A protein surface that mixes arginines and lysines with exposed aromatic and aliphatic side chains poses an awkward chemical problem: a partner must cover the greasy parts without stranding charged groups away from water. The target here, a Schlafen AlbA-2 domain-containing protein from an unclassified Brachybacterium, presented such a surface to a 66-residue helical minibinder. All structures and binding outcomes described here were predicted computationally, and none was measured.

Target sequence, possibly one domain of the protein: METQELVDDLRRRGVETTRVELKAAAGGLPKSTVETLSAFANARGGTLLLDIDNDLRPVDADVEALRDALSRMASTDLVPPLRGEIDIEVIDGKHRIVRFDVPEVPLEDKPCYVSTRGRYHGSFIRSGEGDHRLTRR

Starting binder: MSILEKLAEENNEVEPDENMIEDYKKVLKFAKKIGISEEELNKLPPSAFWALIIIRARLEELEKNQ

Predicted starting complex, target first:
Amino acid sequence: METQELVDDLRRRGVETTRVELKAAAGGLPKSTVETLSAFANARGGTLLLDIDNDLRPVDADVEALRDALSRMASTDLVPPLRGEIDIEVIDGKHRIVRFDVPEVPLEDKPCYVSTRGRYHGSFIRSGEGDHRLTRR
Amino acid sequence: MSILEKLAEENNEVEPDENMIEDYKKVLKFAKKIGISEEELNKLPPSAFWALIIIRARLEELEKNQ
């Protein structure tokens, strides 16, 4: 789905799906984003949008810095590292946001976990509208 | 070596902690529901534990979306 169509659809239906996460990231990429990446990878994948808040309003942060930080996080902070392009997209004719379609990793590679925390403490899964530790369920 | 001991070893711990023990009990309960005995479970590699915990989590999500 094209990014403008996705944002328009979310504005119409609301952000209550377990498969789209929005992070304003006005102060930079939150460290908790790595938990979101793990959670999507262990579940059914999903779409992460940065520089847009939960009211679907663009924030006008430094999208190149956000893209670069997200790319480093996806490639270095998770085992296995996540594949995929992280794109800067234009919405509403002028506002720039970051989009990452996070893949589901194959079952044999699950759990995808935060490398510094180890497999047991660093594995997350998407349930409902939030990310949860895999082992606490 | 049991799955529980292997999990502790993977996590660089001498002994399983309370959370690992509780998670093992949940996985074992699920395994028994699908016909896997405790003896059979403990003959499998640690990857079986992780597969079972993921499958259980996926089934719970599917049931919530009904």

Binder helices 1 and 2 met the target loop containing R119, Y120 and H121, while helix 4 ran from that loop across L134 toward E104. Each round mutated the working design, the best binder so far, and only improvements were kept. Mutations always refer to the binder, and residues numbered above 100 always belong to the target.

Round 1 combined N11W and R58L. N11 had hydrogen-bonded to target H121, while R58 had bonded to the backbone of target A43 and formed a salt bridge with E104. The variant ranked far lower. No reliable pose emerged; losing polar bonds was a plausible cause, but neither mutation could be blamed alone.

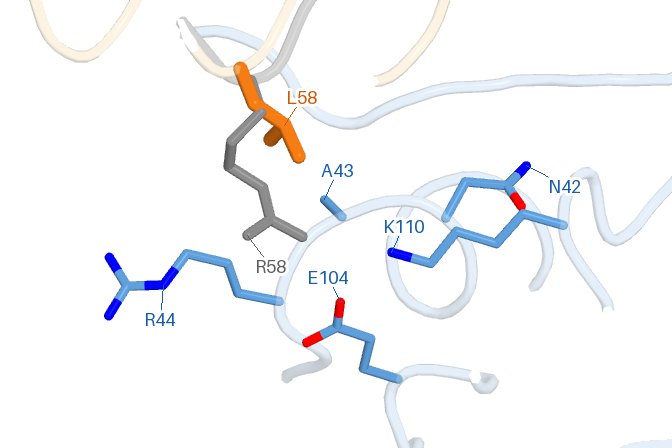
R58L overlaid on the earlier pose near target A43 and E104, with the old side chain gray, the new one orange and target residues blue. In every panel, a dashed line is a polar contact in that particular model; the description keeps to bonds found in a majority of the models.

Round 2 introduced N11F, W50F, I54W and K64Q. Besides the N11 bond, this involved W50, which lay against target P111, R119, Y120, L134 and T135; I54, against K110 and L134; and K64, which grazed S127. Predicted affinity decreased. The binder's placement was too uncertain to reveal why.

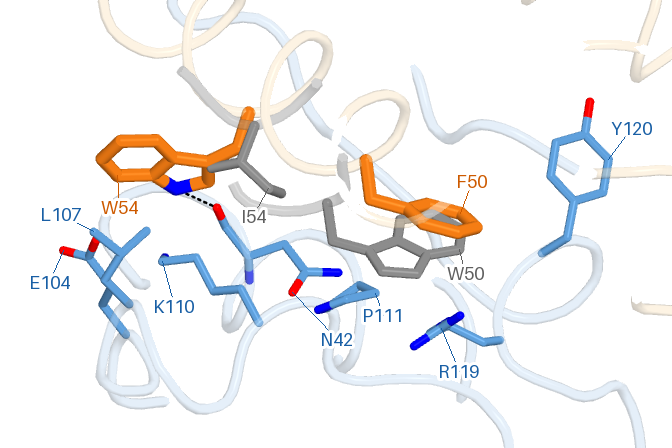
W50F and I54W near target K110, P111, R119 and Y120.

Round 3 altered helix 4 with I53R, I54V, A57V and R58L. Both isoleucines had touched target L134, A57 had met I125, and R58 had paired with E104. The set was predicted to be strongly deleterious and gave no dependable pose. Putting a charge beside L134 and removing the salt bridge may both have contributed.

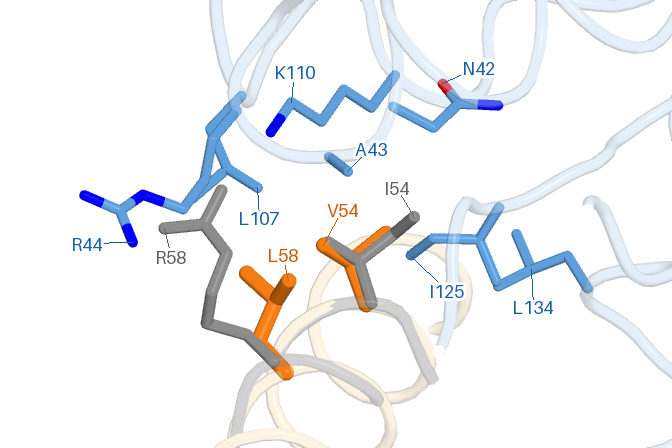
I54V and R58L overlaid on the earlier pose near target A43, K110 and L134.

Round 4 paired E13H, at a loop position without a stable contact, with D23H. D23 had hydrogen-bonded to target Y120 and rested against T135. This variant greatly underperformed in silico. Its pose was unresolved, although the original contacts made D23H the likelier cause.

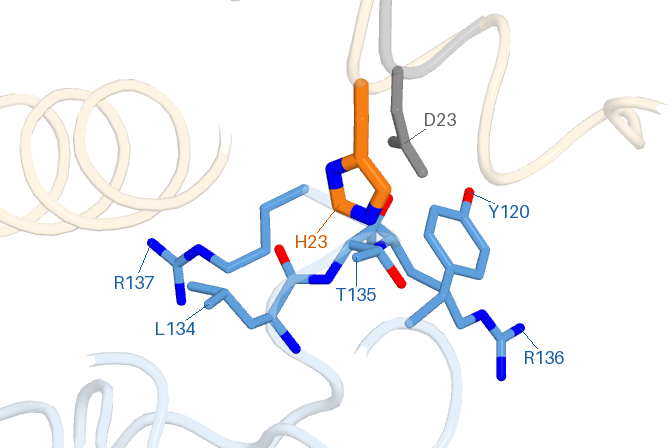
D23H overlaid on the earlier pose near target Y120, T135 and R136.

In round 5, N11F and D23L put hydrophobic side chains in place of those bonding to target H121 and Y120. Predicted affinity was much lower. No trustworthy complex was obtained, perhaps because neither replacement could supply those hydrogen bonds.

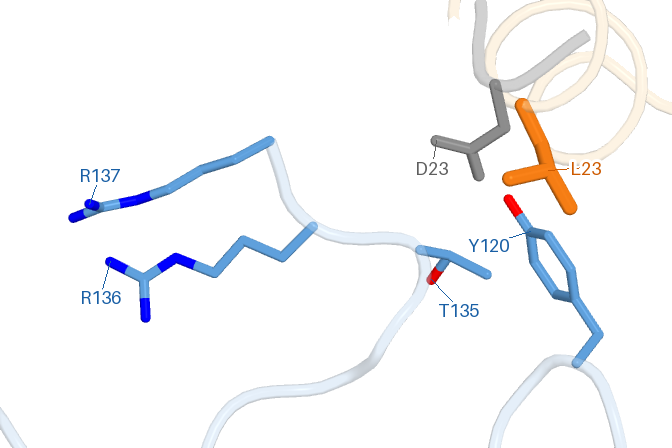
D23L beside target Y120, T135 and R136.

Round 6 tested D23Y alone, again replacing the aspartate beside target Y120 and T135. It ranked far lower, with no credible pose. In this background, the site apparently needed the carboxylate or could not accommodate the ring.

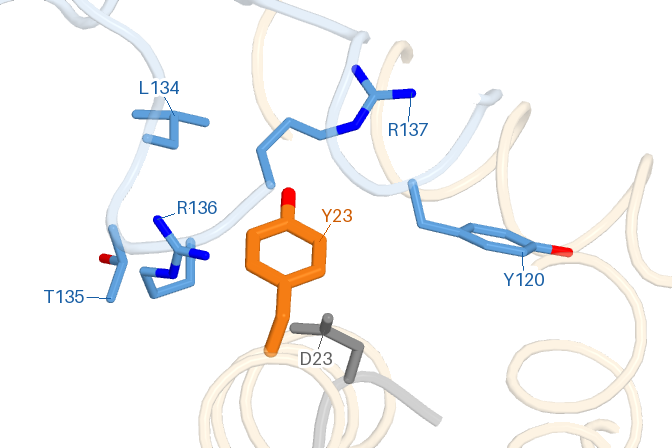
D23Y beside target Y120, L134, T135 and R136.

Round 7 made K26R, where the lysine had only brushed target R136. Predicted affinity increased, and R26 entered the working design. It hydrogen-bonded to the T135 backbone and lay against R136 despite their like charges, while binder D23 gained a bond to T135 and a salt bridge with R136. Arginine's flat guanidinium group, able both to stack and to donate hydrogen bonds, probably helped organize this patch.

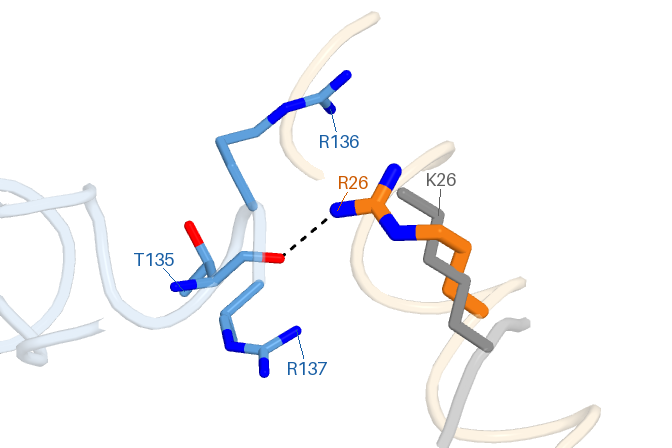
K26R with target T135, R136 and R137.

Round 8 brought E10L, E22Q, F49L and I53L. E10 and E22 had formed salt bridges with target R119 and R136 respectively, I53 had touched L134 and T135, and F49 had no lasting partner. Predicted affinity decreased sharply. The pose was indeterminate, but removing acids opposite arginines offered a reasonable explanation.

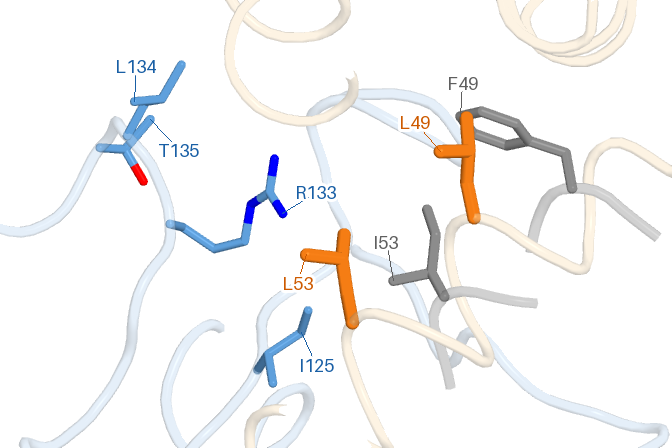
I53L and F49L near target I125, L134 and T135.

Round 9 joined I54F, at a residue contacting target L107, K110 and L134, with R58P, at the partner of target A43 and E104. The pair was predicted to be highly deleterious. The binder could not be placed reliably. Proline cannot reproduce arginine's bonds and, lacking a backbone NH, may also have disrupted helix 4.

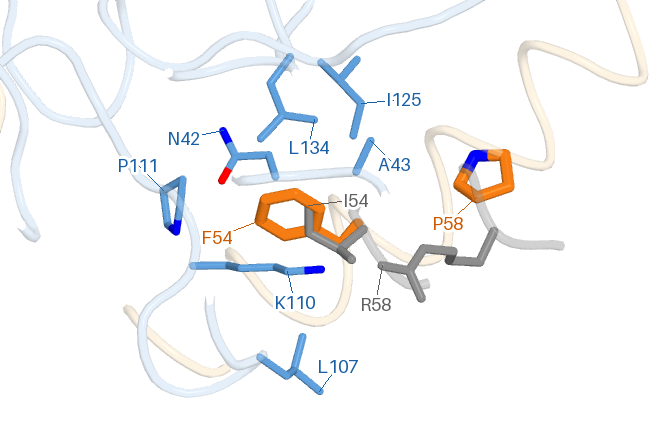
I54F and R58P near target A43, L107, K110 and L134.

Round 10 tried N11Q and A57H. By then N11 only skimmed target R117, Y120 and H121, and A57 scarcely reached I125 and R137. The variant ranked higher, and both mutations were kept. Q11 settled against Y120 and H121, while H57 met I125 and S127 and bonded to the R126 backbone. Longer polar side chains seemed to close gaps, though their contributions could not be separated.

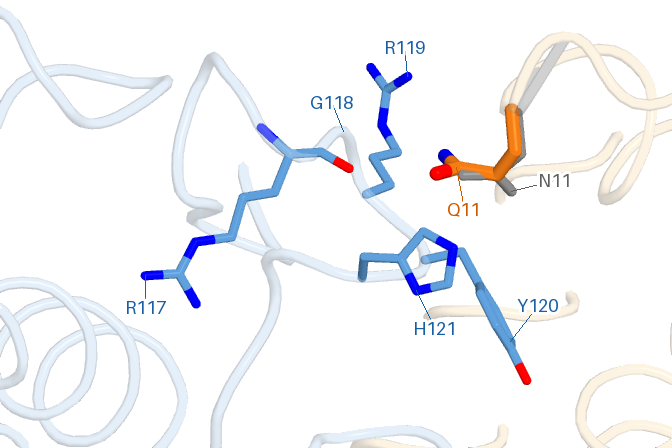
N11Q beside the target loop from R117 to H121.

Round 11 reversed a charge with E10R, where the glutamate had formed a salt bridge with target R119. Predicted affinity was far lower. R10 placed positive charge near R119, and binder Q11 and D23 lost contacts, suggesting that the broken pairing unsettled neighboring parts of the interface.

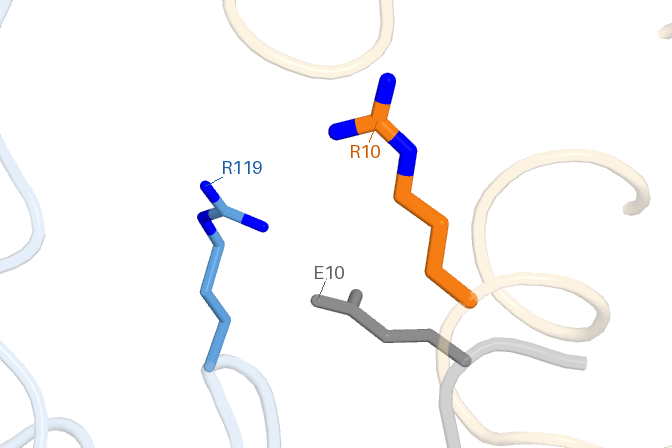
E10R with target R119.

Round 12 examined R58I alone. The arginine had bonded to target A43 and E104 while sitting near the like charge of K110. The mutant underperformed the working design in silico. I58 found no stable partner, and binder E61 lost a salt bridge with target R44. Arginine's bonds apparently outweighed any nearby repulsion.

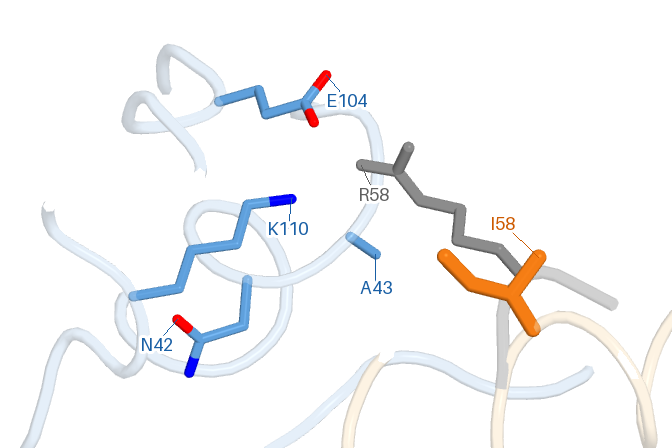
R58I near target A43, E104 and K110.

Round 13 replaced the acidic partner of target R119 with lysine, through E10K. This ranked much lower. K10 made no persistent contact, and binder Q11 and D23 again lost interactions. Together with E10R, this suggested that losing the acid mattered even without a close encounter between positive charges.

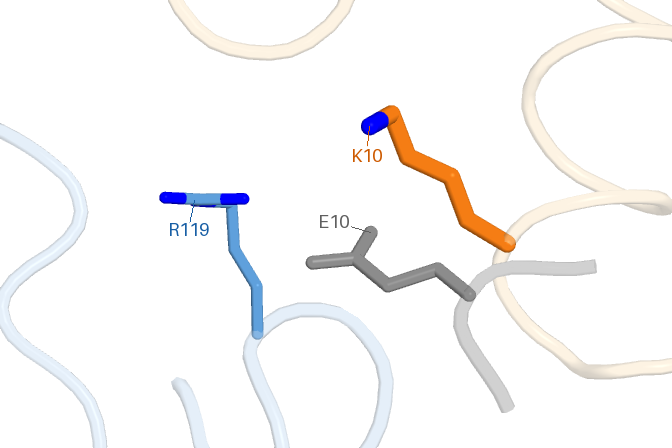
E10K with target R119.

Round 14 made Q11F, at the glutamine lying against target Y120 and H121. Predicted affinity decreased greatly. F11 touched R119 and Y120 but no longer H121, and binder E10 and D23 lost packing contacts. A rigid, nonpolar ring probably fitted this loop less well than a flexible amide.

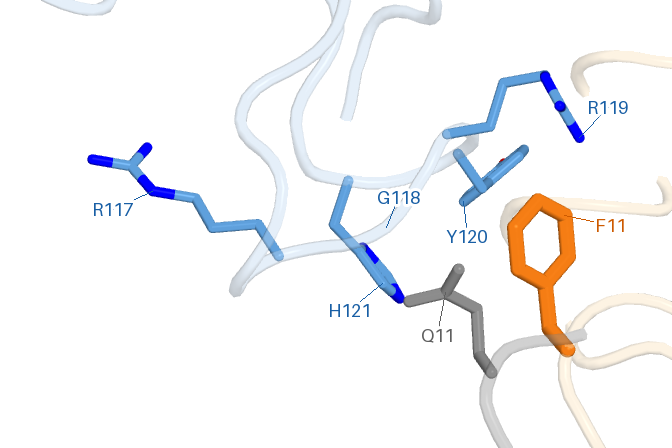
Q11F beside target R119, Y120 and H121.

Round 15 isolated W50F, at the tryptophan surrounded by target P111, R119, Y120, L134 and T135. It was predicted to be beneficial and joined the working design. F50 kept the same neighbors and binder F49 reached Y120, although binder N19 and M20 lost backbone bonds to that tyrosine. The smaller ring may have allowed a better fit. Round 2 had contained this same mutation, showing how little a combined result can say about one member.

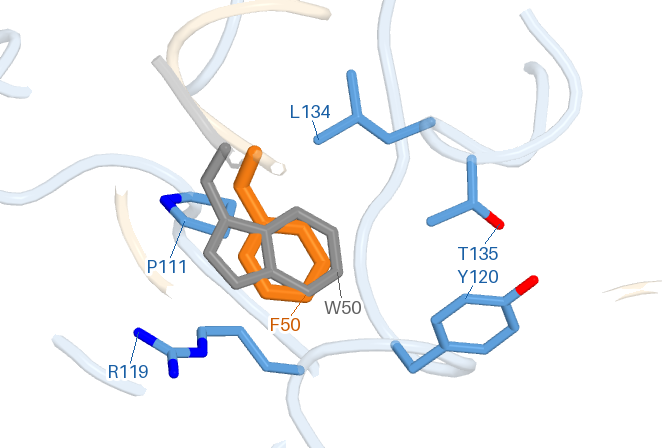
W50F among target P111, R119, Y120, L134 and T135.

Round 16 combined Q11L, S47G, F49D and R58A. Q11 and F49 had both contacted target Y120, S47 had grazed R119, and R58 had retained its bonds to target A43 and E104. The variant underperformed by a wide margin in silico. Without a reliable pose the cause stayed open, though rounds 12 and 14 cast suspicion on losing R58 and Q11.

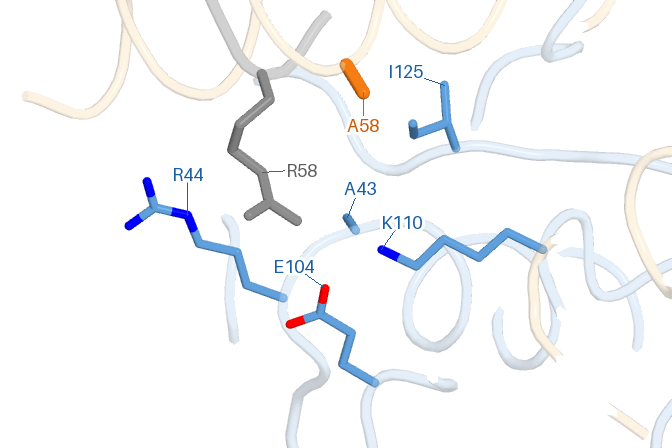
R58A overlaid on the earlier pose near target A43, R44 and E104.

Round 17 combined L7I, V14E, D23Y and F50M. L7 and V14 had lacked stable contacts, D23 had bonded to target Y120 and touched T135, and F50 had occupied the patch around P111 and L134. Predicted affinity was higher, and all four were carried forward. I7 reached Y120, E14 remained unengaged, and Y23 lay against T135 and R136, bonding to the R136 backbone. M50 kept P111, R119 and Y120 but released L134 and T135, while binder R26 lost its bond to T135. Methionine may have made room for the tyrosine that fared poorly in round 6, but no variant isolated that relationship.

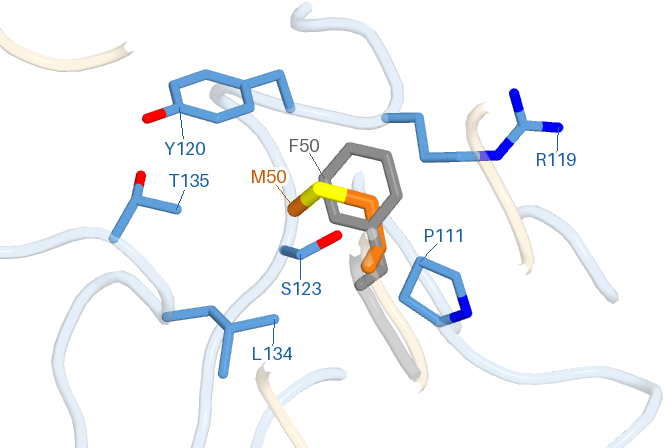
F50M among target P111, R119, Y120, L134 and T135.

Round 18 introduced I7M, R26F, I54F and L62F. I7 had touched target Y120, and I54 had met target N42, K110, P111 and L134; R26 had only brushed R136 and R137, and L62 target R44. The set ranked lower. M7 kept Y120, F26 met T135, F54 added L107 and I125, and F62 had no lasting partner. Binder E10 and Q11 lost some loop contacts, which may have outweighed the extra packing.

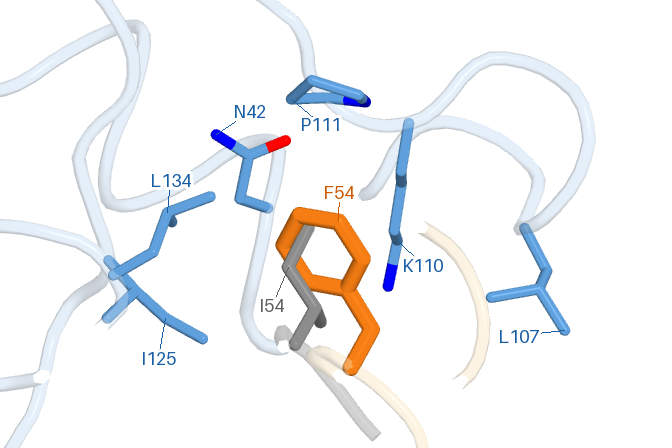
I54F near target L107, K110, I125 and L134.

Round 19 paired Q11H with M50F. Q11 had bonded to the backbone of target R117, R119 and Y120, and M50 had rested on P111, R119 and Y120. The pair was predicted to be strongly deleterious. Yet H11 preserved those bonds and F50 regained L134 and T135, so their contacts did not explain the result. Binder E13 and N19 lost bonds to H121 and Y120 respectively, possibly reflecting a wider rearrangement.

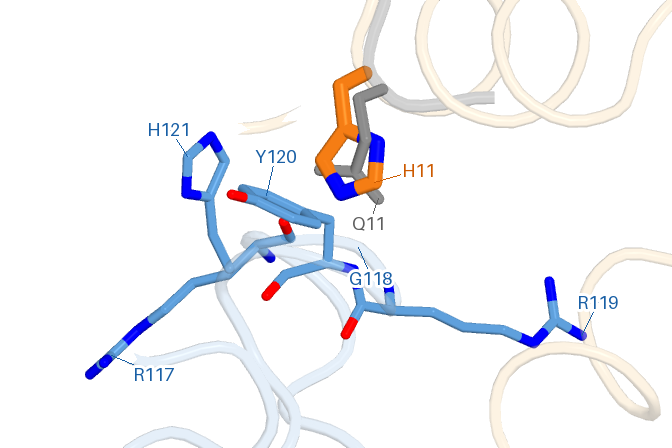
Q11H beside the target loop from R117 to H121.

The best design overall came from round 17 and ranked far higher than the start, with a confidently predicted interface. It carried L7I, N11Q, V14E, D23Y, K26R, W50M and A57H.

Final binder: MSILEKIAEEQNEEEPDENMIEYYKRVLKFAKKIGISEEELNKLPPSAFMALIIIRHRLEELEKNQ

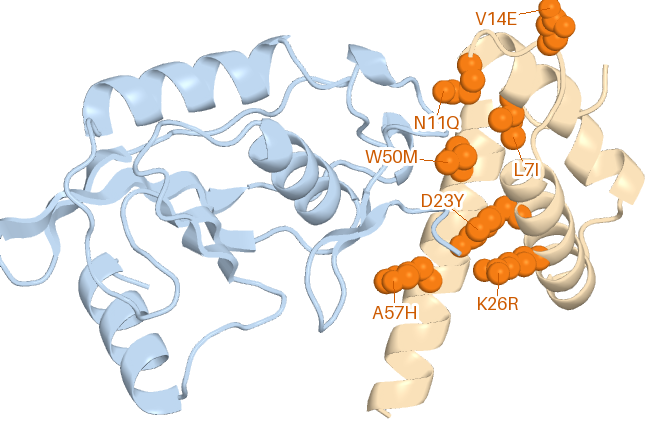
The final complex, with the target pale blue, the binder pale orange and side chains differing from the start as orange spheres.

The predictions favored matching charges locally: an acid at binder position 10 opposite target R119, and arginine at 58 to engage target E104 and the A43 backbone. At 11 they favored glutamine, whose amide could bond to the backbone of the target loop. Packing came from binder I7 and M20 against Y120, M50 against P111, R119 and Y120, I53 and I54 against L134, and H57 against I125, although these residues were not tested singly.

Other preferences depended on context. With aspartate at 23, arginine was favored over lysine at 26 and phenylalanine over tryptophan at 50, whereas tyrosine at 23 was accepted only in a set that included M50. The predictions argued against positive charge at 10, large hydrophobic residues at 11 and giving up R58, and more tentatively against aromatic bulk at 54. Overall, they favored moderately sized packing residues around well-placed polar anchors.